# A helical minibinder against an FHA domain-containing protein

The target is an FHA domain-containing protein from Myxococcota, possibly one domain of it: MGMPSQIPAGPALAAFYAGQRFVVNKDRFIIGRGKQSSDLTIKDPNVSRQHAMVEFLNGQYYMVDMGSTNGVEYNGQRIARKAIVEGDLFRICDHEVRFSYR

The starting binder has 91 residues: QRRRREEEEEARRRQERFQERMFNRIYRRARRLAAYLNRYGGGLSQAEKQEILDRYYTYAYRKLQREYREYVRRDREREEREERERRRRQQ

Predicted structure:
Amino acid sequence: MGMPSQIPAGPALAAFYAGQRFVVNKDRFIIGRGKQSSDLTIKDPNVSRQHAMVEFLNGQYYMVDMGSTNGVEYNGQRIARKAIVEGDLFRICDHEVRFSYR
Amino acid sequence: QRRRREEEEEARRRQERFQERMFNRIYRRARRLAAYLNRYGGGLSQAEKQEILDRYYTYAYRKLQREYREYVRRDREREEREERERRRRQQ
Repeated sequence: MGMPSQIPAGPALAAFYAGQRFVVNKDRFIIGRGKQSSDLTIKDPNVSRQHAMVEFLNGQYYMVDMGSTNGVEYNGQRIARKAIVEGDLFRICDHEVRFSYR
Repeated sequence: QRRRREEEEEARRRQERFQERMFNRIYRRARRLAAYLNRYGGGLSQAEKQEILDRYYTYAYRKLQREYREYVRRDREREEREERERRRRQQ
């Protein structure tokens, strides 16, 4: 009994992009242009192969820029790391990714 | 023109692999720091632990951006040198 679980212990989080719902079911959920390296793929040459990640750490989800060329924006400002709250909308180039715990 | 486009794609892939290696190193260190704070930081709240991690990521992200720009600059200089040498050999 008691082996560490790989599944986050916090509330369930979903990402929404291009009308599709993605369940964030990992501690490191990758958003990027690379189909094989991303859990949420954005087909755009201006998006980095591994652009951003959703990190689950100590009960909280974070949106983290992975050192991308074009950055991650929240409310028109580049961010390096931001705690994800209900309804947050992030912009990656011309693409929007919205998050919901519901 | 095809050769030039192929060389640009190769350069992009090299630069992306560099960025990926650098970030993976940052992420591993962040996870170790988080584990350390959880094990030995018993007097810290979760908010305080997250604040420490935010400071680490901010520092590491700025450093990564500087190193990435320098890597890209050096990679372009190398390619330009190699292109000049190719032209010389073909003349």

The site combines target strands, carrying R28, M53, E55, Y62, V64 and R81, with loops carrying R33, R49, Q50, N58, M66, G67 and T69. Binder helix 1 brings acidic residues to target R33 and R49 and aromatic rings to target M53. Helix 2 meets target Y62, V64, G67 and R81.

All structures and binding effects here are computed, and only experiments could confirm them. Each mutant is built on the reference, the best design so far, and compared with it. Headings give binder positions.

## R to E at position 13, Q to R at 15, E to D at 16

This mutant is expected to help and becomes the reference. Positions 13 and 15, on helix 1, make no steady target contact before or after. The shorter D16 keeps the salt bridge to target R33 and now also packs against R49, so a compact acid may suit this basic patch, though its effect is not isolated. Binder Y68 gains a hydrogen bond to target T69, while binder R31 loses its contacts.

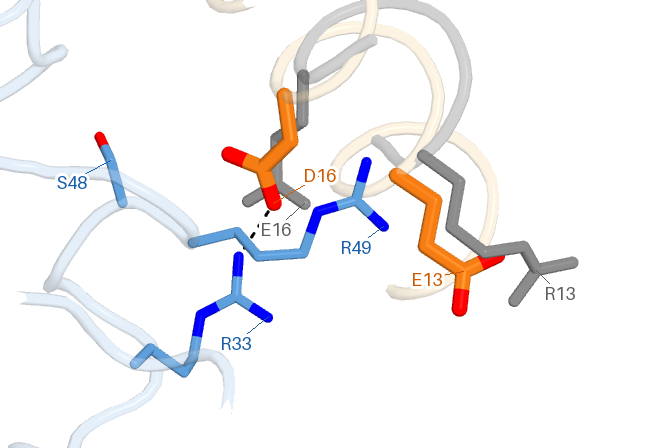
E16D and R13E with target R33, S48 and R49; close-ups show old side chains gray, new ones orange and target residues blue. Each close-up shows one of several predicted models, with close polar atoms joined by dashes; the text follows the consensus of the predictions, so the two can differ.

## D to Q at position 16, L to F at 64, Y to F at 68

These changes are predicted to be very harmful. Neutral Q16 gives up the salt bridge to target R33 and rests against S48. On helix 2, F68 lacks the hydroxyl that bonded to target T69, while F64 lies against target G67 as leucine does. The lost polar contacts are plausible causes.

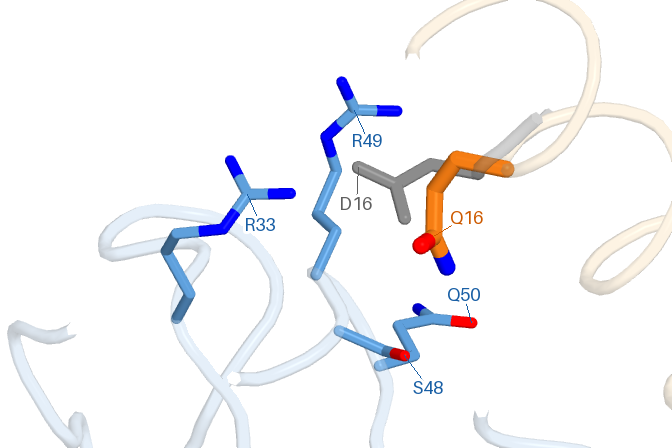
D16Q with target R33, S48, R49 and Q50.

## E to R at position 13, Q to H at 50, Y to Q at 68

The combination is predicted to be harmless but no better, so the reference stays. Binder H50, on helix 2, still bonds to and packs against target Y62, but loses the bonds to R81 and the L57 backbone. Q68 bonds to the target G67 backbone in place of T69. Position 13 remains out of contact.

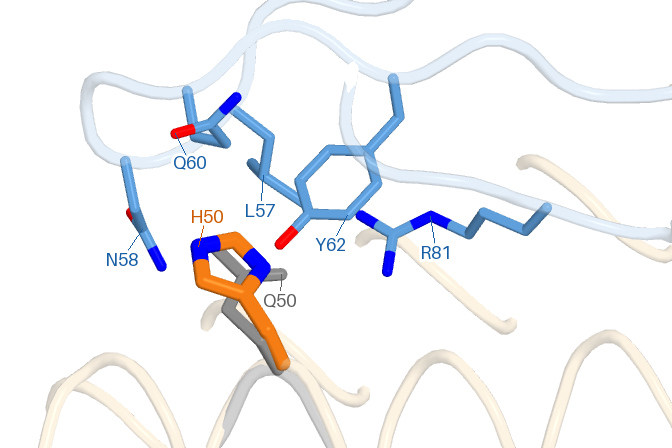
Q50H with target L57, N58, Y62 and R81.

## E to N at position 20, T to D at 58, Y to R at 61

This mutant is expected to hurt badly. N20 cannot form the salt bridge to target R49. R61 loses tyrosine's hydrogen bond to target D65 and brings a positive charge near target R78, so electrostatics probably suffer on both helices. Binder position 58 only grazes target A80 either way.

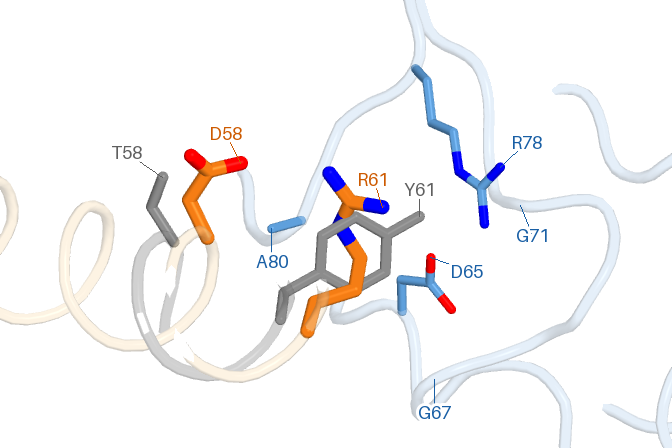
Y61R and T58D with target D65, G67, R78 and A80.

## R to T at position 12, F to L at 23, N to T at 24

The changes are predicted to be strongly harmful, and no reliable binding pose emerges. In the reference, F23 covers target M53, V64 and M66, while N24 bonds to target R28 and R12 lies against target R33. Leucine may cover the hydrophobic patch less well.

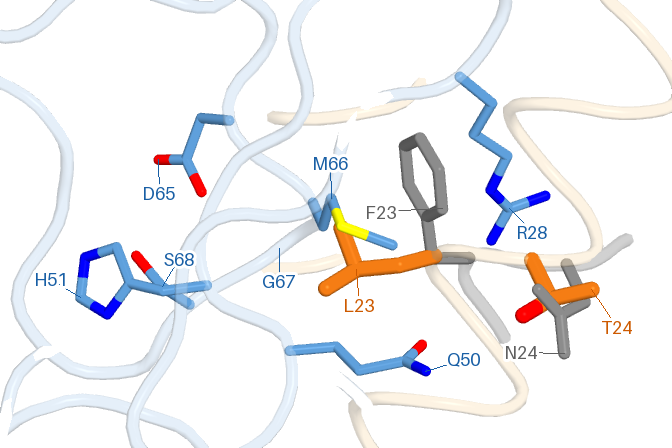
F23L and N24T overlaid on the reference pose, with target R28, M66 and G67.

## E to D at position 20, N to Q at 38, Q to Y at 50

This set is expected to hurt severely, leaving the binder's placement uncertain. It shortens the acid paired with target R49, lengthens the amide bonded to target N58, and puts a bulky ring beside target Y62. Any of these could upset a distance-sensitive contact.

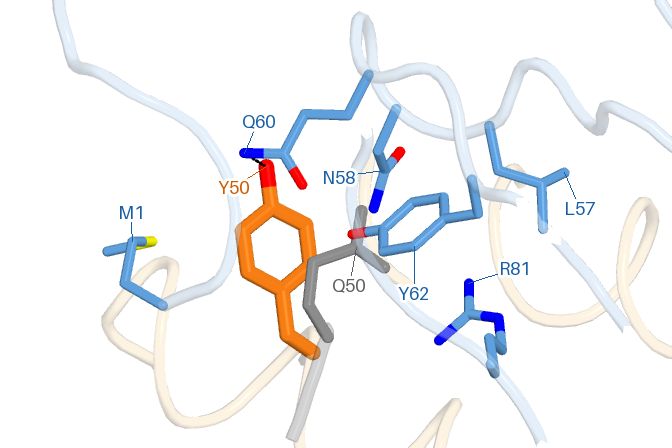
Q50Y with target L57, N58, Y62 and R81.

## D to Q at position 16, Q to D at 50, L to F at 64

A very harmful effect is predicted. Binder D50 keeps its hold on target Y62 and forms a salt bridge with R81, and F64 stays against target G67. Q16 bonds to the target R49 backbone but again loses the R33 salt bridge. The new charge pair apparently cannot offset the losses.

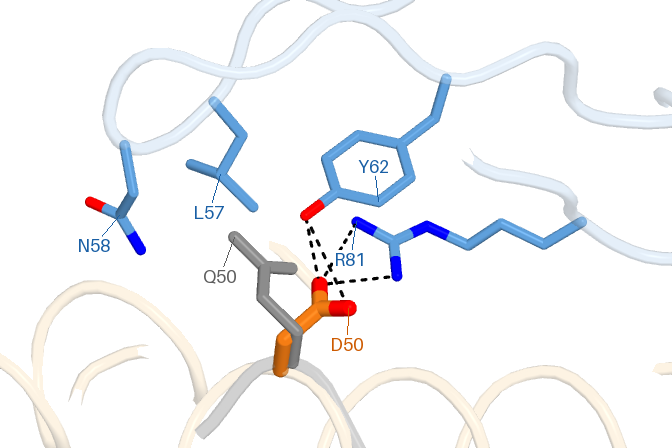
Q50D with target L57, N58, Y62 and R81.

## R to D at position 12, Q to R at 50, Y to F at 68

These changes are expected to hurt greatly, and the binder shifts. D12 and D16 both pair with target R49, while the bridges from D16 to target R33 and from E20 to target R49 disappear. Binder R50 only brushes target Y62, and F68 loses target T69. The added acid may pull helix 1 out of register.

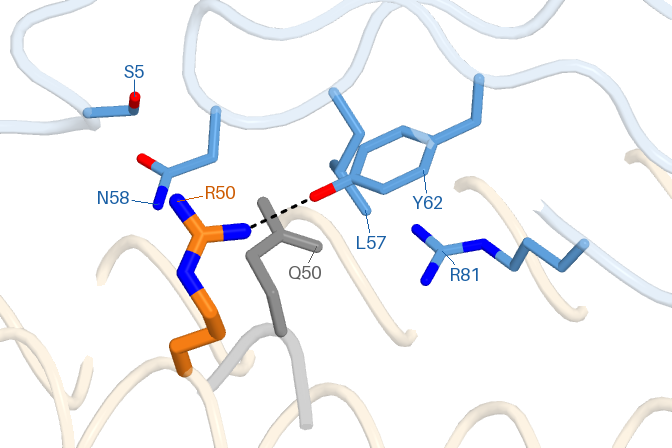
Q50R with target L57, N58, Y62 and R81.

## R to Q at position 17, D to Q at 54, Y to H at 59

The mutant is predicted to be harmless, without displacing the reference. Q54, on helix 2, trades the salt bridge with target R81 for packing and a hydrogen bond to its backbone, which suggests the charge is dispensable. Binder positions 17 and 59 have little or no target contact.

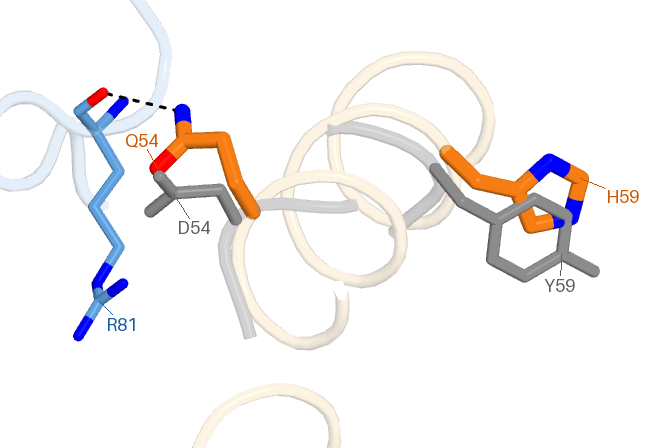
D54Q and Y59H with target R81.

## D to F at position 16, Y to F at 27, D to V at 54

Together these are expected to hurt badly, and no dependable complex is modelled. Hydrophobic side chains replace the acids facing target R33 and R81, probably leaving those charges without partners. Y27, which packs against target R28 and M53, also loses its hydroxyl.

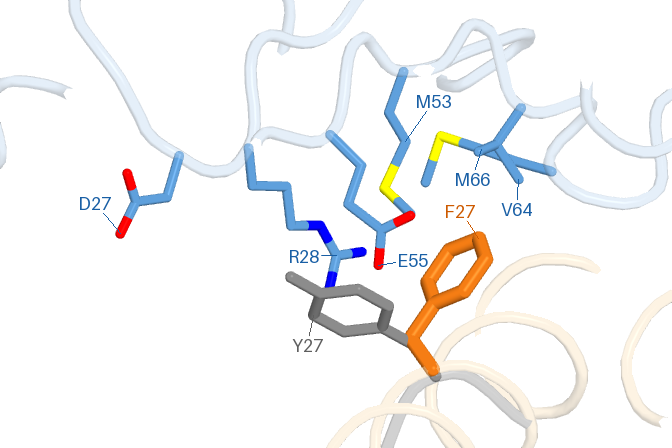
Y27F overlaid on the reference pose, with target R28, M53 and E55.

## Q to E at position 19, Y to F at 57, Y to K at 61

This combination is predicted to be highly harmful, with no trustworthy pose. Q19 bonds to the backbone of target Q50 and M66, and glutamate cannot donate such hydrogen bonds. The replaced tyrosines bond to target E55 and D65, and K61 may also be repelled by target R78.

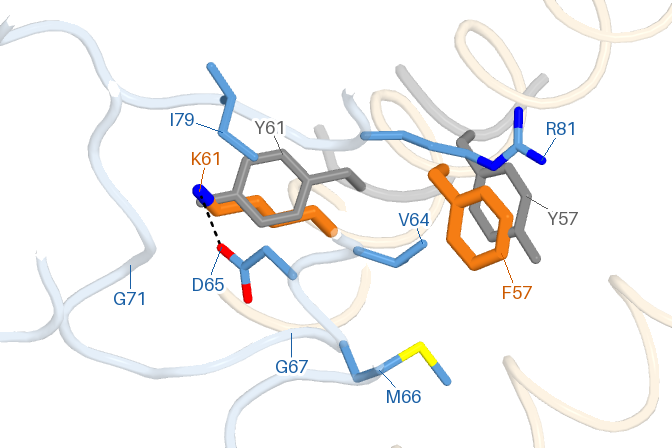
Y61K and Y57F with target V64, D65, G67 and R81.

## Q to K at position 46, Q to I at 50, L to F at 64

This mutant is expected to hurt. Binder K46 gains a bond to the target N58 backbone, and F64 still meets target G67. Nonpolar I50, however, loses glutamine's hydrogen bonds to target L57, Y62 and R81, which may outweigh that gain.

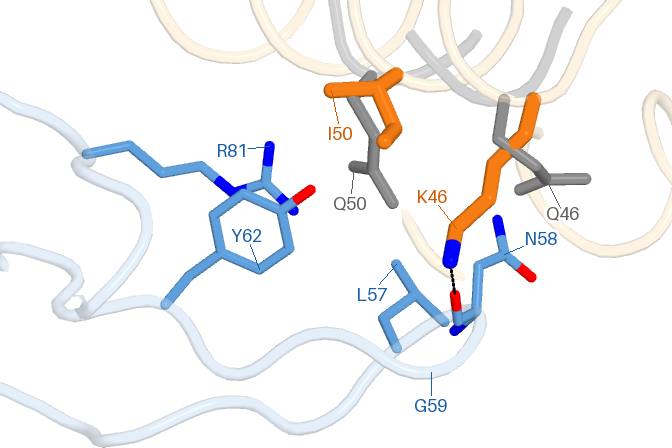
Q50I and Q46K with target L57, N58, Y62 and R81.

## Q to Y at position 19, D to L at 54, Y to H at 57

The predicted effect is severely harmful, and the pose is unresolved. Tyrosine may be too large where Q19 meets the target backbone near G67. L54 offers target R81 no polar partner, and H57 has less surface than tyrosine for covering target V64.

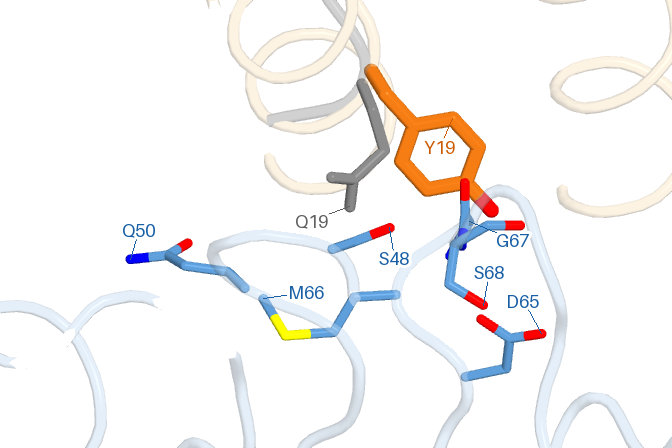
Q19Y overlaid on the reference pose, with target Q50, M66 and G67.

## R to G at position 12, F to L at 23, D to N at 54

These changes are expected to hurt a great deal. L23 still touches target M53 and M66 but no longer reaches V64. G12 loses target R33, and N54 bonds to target Y62 instead of R81. The binder shifts, with D16 switching from target R33 to R49, perhaps because the hydrophobic anchor is weaker.

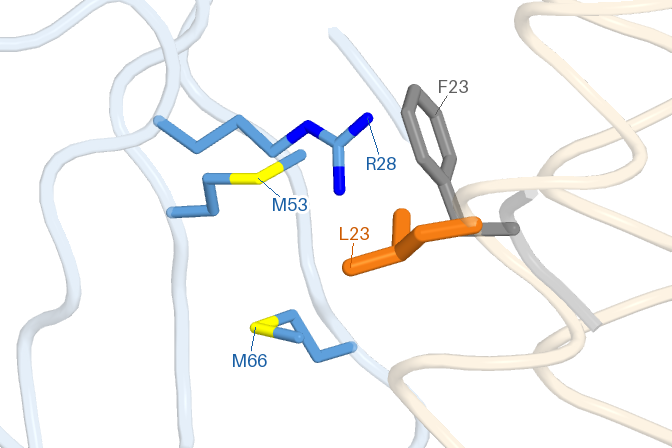
F23L with the old binder overlaid on the new pose, beside target R28, M53 and M66.

## E to R at position 8, Q to N at 50, Y to M at 61

This mutant is predicted to be helpful and becomes the reference. The shorter N50 keeps hydrogen bonds to target Y62 and R81. M61 packs against target G67 but gives up the D65 bond, and position 8 has no steady target contact. Binder Y57 and Y68 also lose hydrogen bonds, so the contacts do not explain the gain.

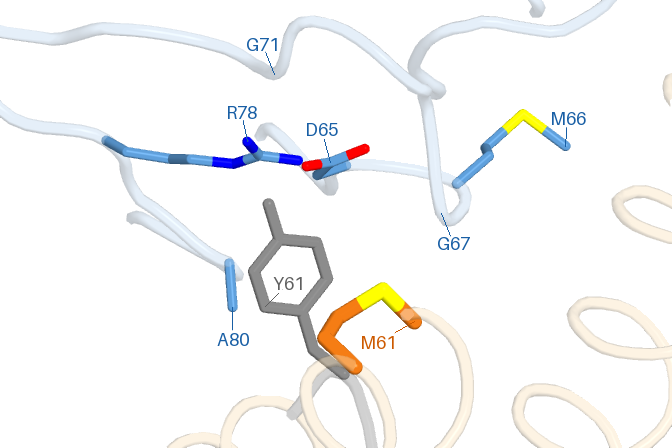
Y61M with target D65, G67, R78 and A80.

## Q to N at position 19, Y to Q at 68, R to E at 87

The changes are expected to help, and this mutant takes over as the reference. N19 moves its hydrogen bonds from target Q50 and M66 to T69 and the G67 backbone. Q68 also bonds to that backbone, where tyrosine only skimmed target T69. Glycine leaves its backbone exposed, which may suit these amides, although Q68 appeared earlier in a mutant with no gain. Position 87 stays out of contact.

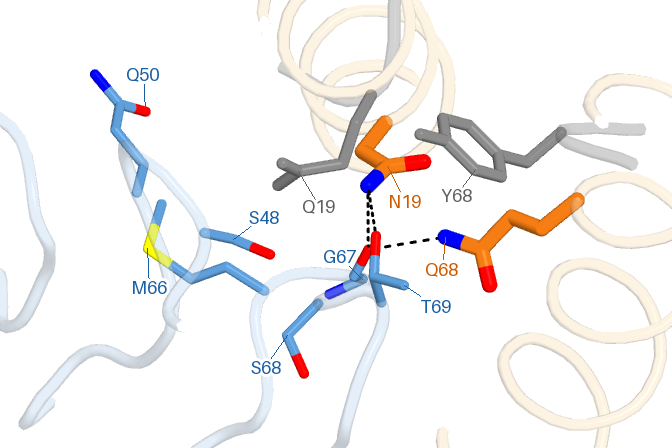
Q19N and Y68Q with target M66, G67, S68 and T69.

## R to V at position 25, L to I at 53, D to S at 54

This set is predicted to be harmless, with no gain to carry forward. S54 replaces the salt bridge to target R81 with a hydrogen bond, and I53 packs against the same arginine, possibly compensating. Position 25 makes no steady target contact.

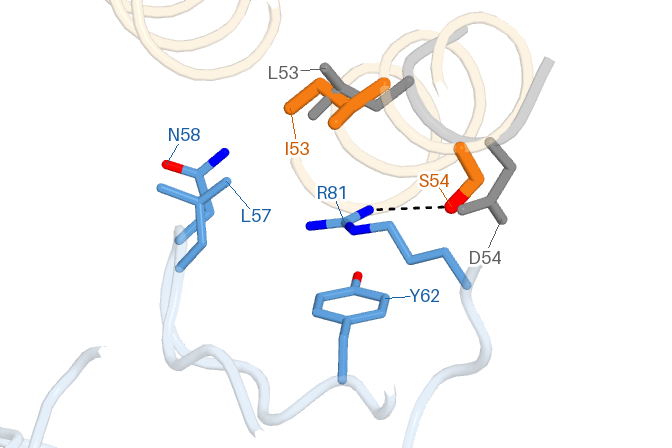
L53I and D54S with target L57, Y62 and R81.

## R to W at position 12, F to Y at 23, D to R at 54

The mutant is expected to hurt substantially. Y23 keeps target M66 but loses M53 and V64, suggesting that a hydroxyl fits this greasy patch poorly. R54 loses contact with the like-charged target R81. W12 leaves target R33 and P45 for N46, V47 and T69.

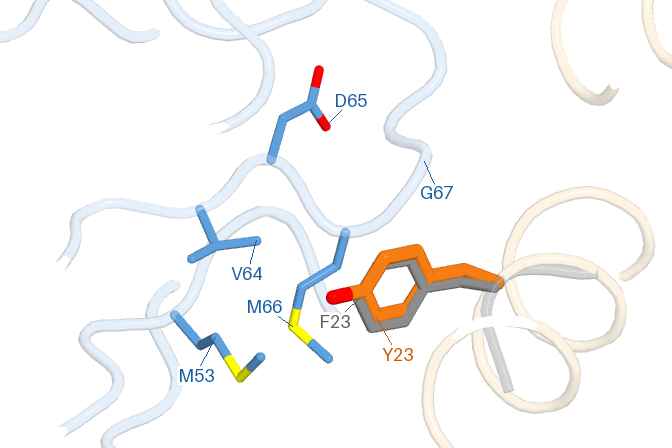
F23Y with target M53, V64 and M66.

## F to I at position 23, Y to W at 27, D to I at 54

These changes are predicted to be very harmful, and no convincing pose results. Branched I23 and bulky W27 reshape the aromatic pair over target M53, while I54 removes a polar partner of target R81. Hydrophobicity alone seems insufficient.

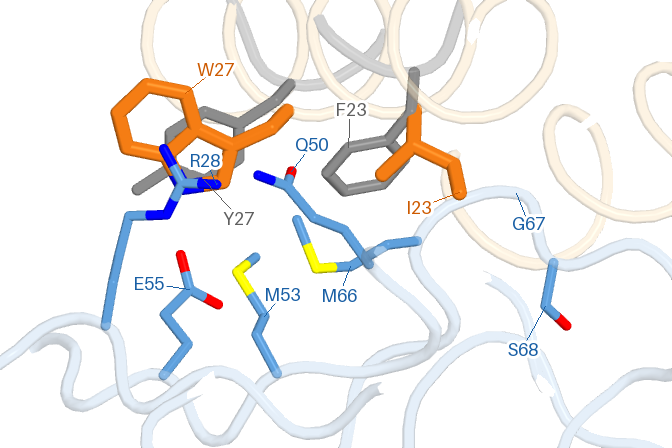
F23I and Y27W overlaid on the reference pose, with target R28, M53 and M66.

## What this target wants from a binder

The best design is the reference that introduces N19, Q68 and E87, and it also inherits R8, E13, R15, D16, N50 and M61. It is predicted to bind far better than the start, with a confidently modelled interface: QRRRREEREEARERRDRFNERMFNRIYRRARRLAAYLNRYGGGLSQAEKNEILDRYYTYAMRKLQREQREYVRRDREREEREERERERRQQ

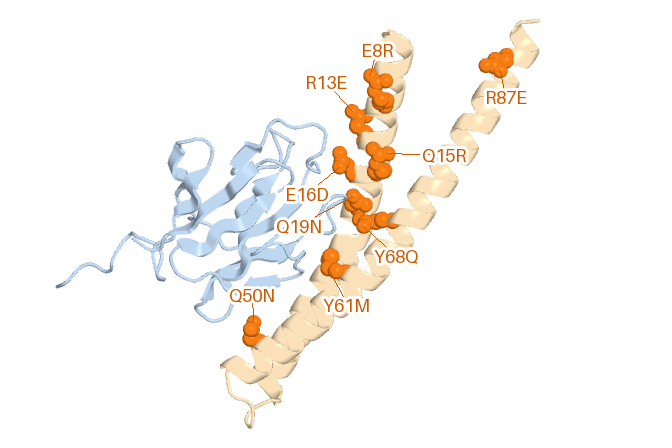
The final complex, with the target pale blue, the binder pale orange and side chains that differ from the start as orange spheres.

Every mutant combines several changes, so preferences at single positions are inferences. The predictions favor an aromatic center: F23 over target M53, V64 and M66, Y27 against target R28 and M53, and Y57 against target V64 and R81. Every mutant altering one of these fares much worse, as does every one replacing binder R12.

Around that center, they favor D16 and E20 for target R33 and R49, and the amides N19 and Q68 for the target G67 loop. Binder position 50 does best with asparagine bonded to target Y62 and R81, and tolerates glutamine or histidine. Position 54 accepts aspartate, glutamine or serine in contact with target R81, and position 61 accepts methionine or tyrosine.

The predictions argue against removing the acids at binder positions 16 and 20, placing a positive charge at 50, 54 or 61, or substituting hydrophobic side chains at 50 or 54.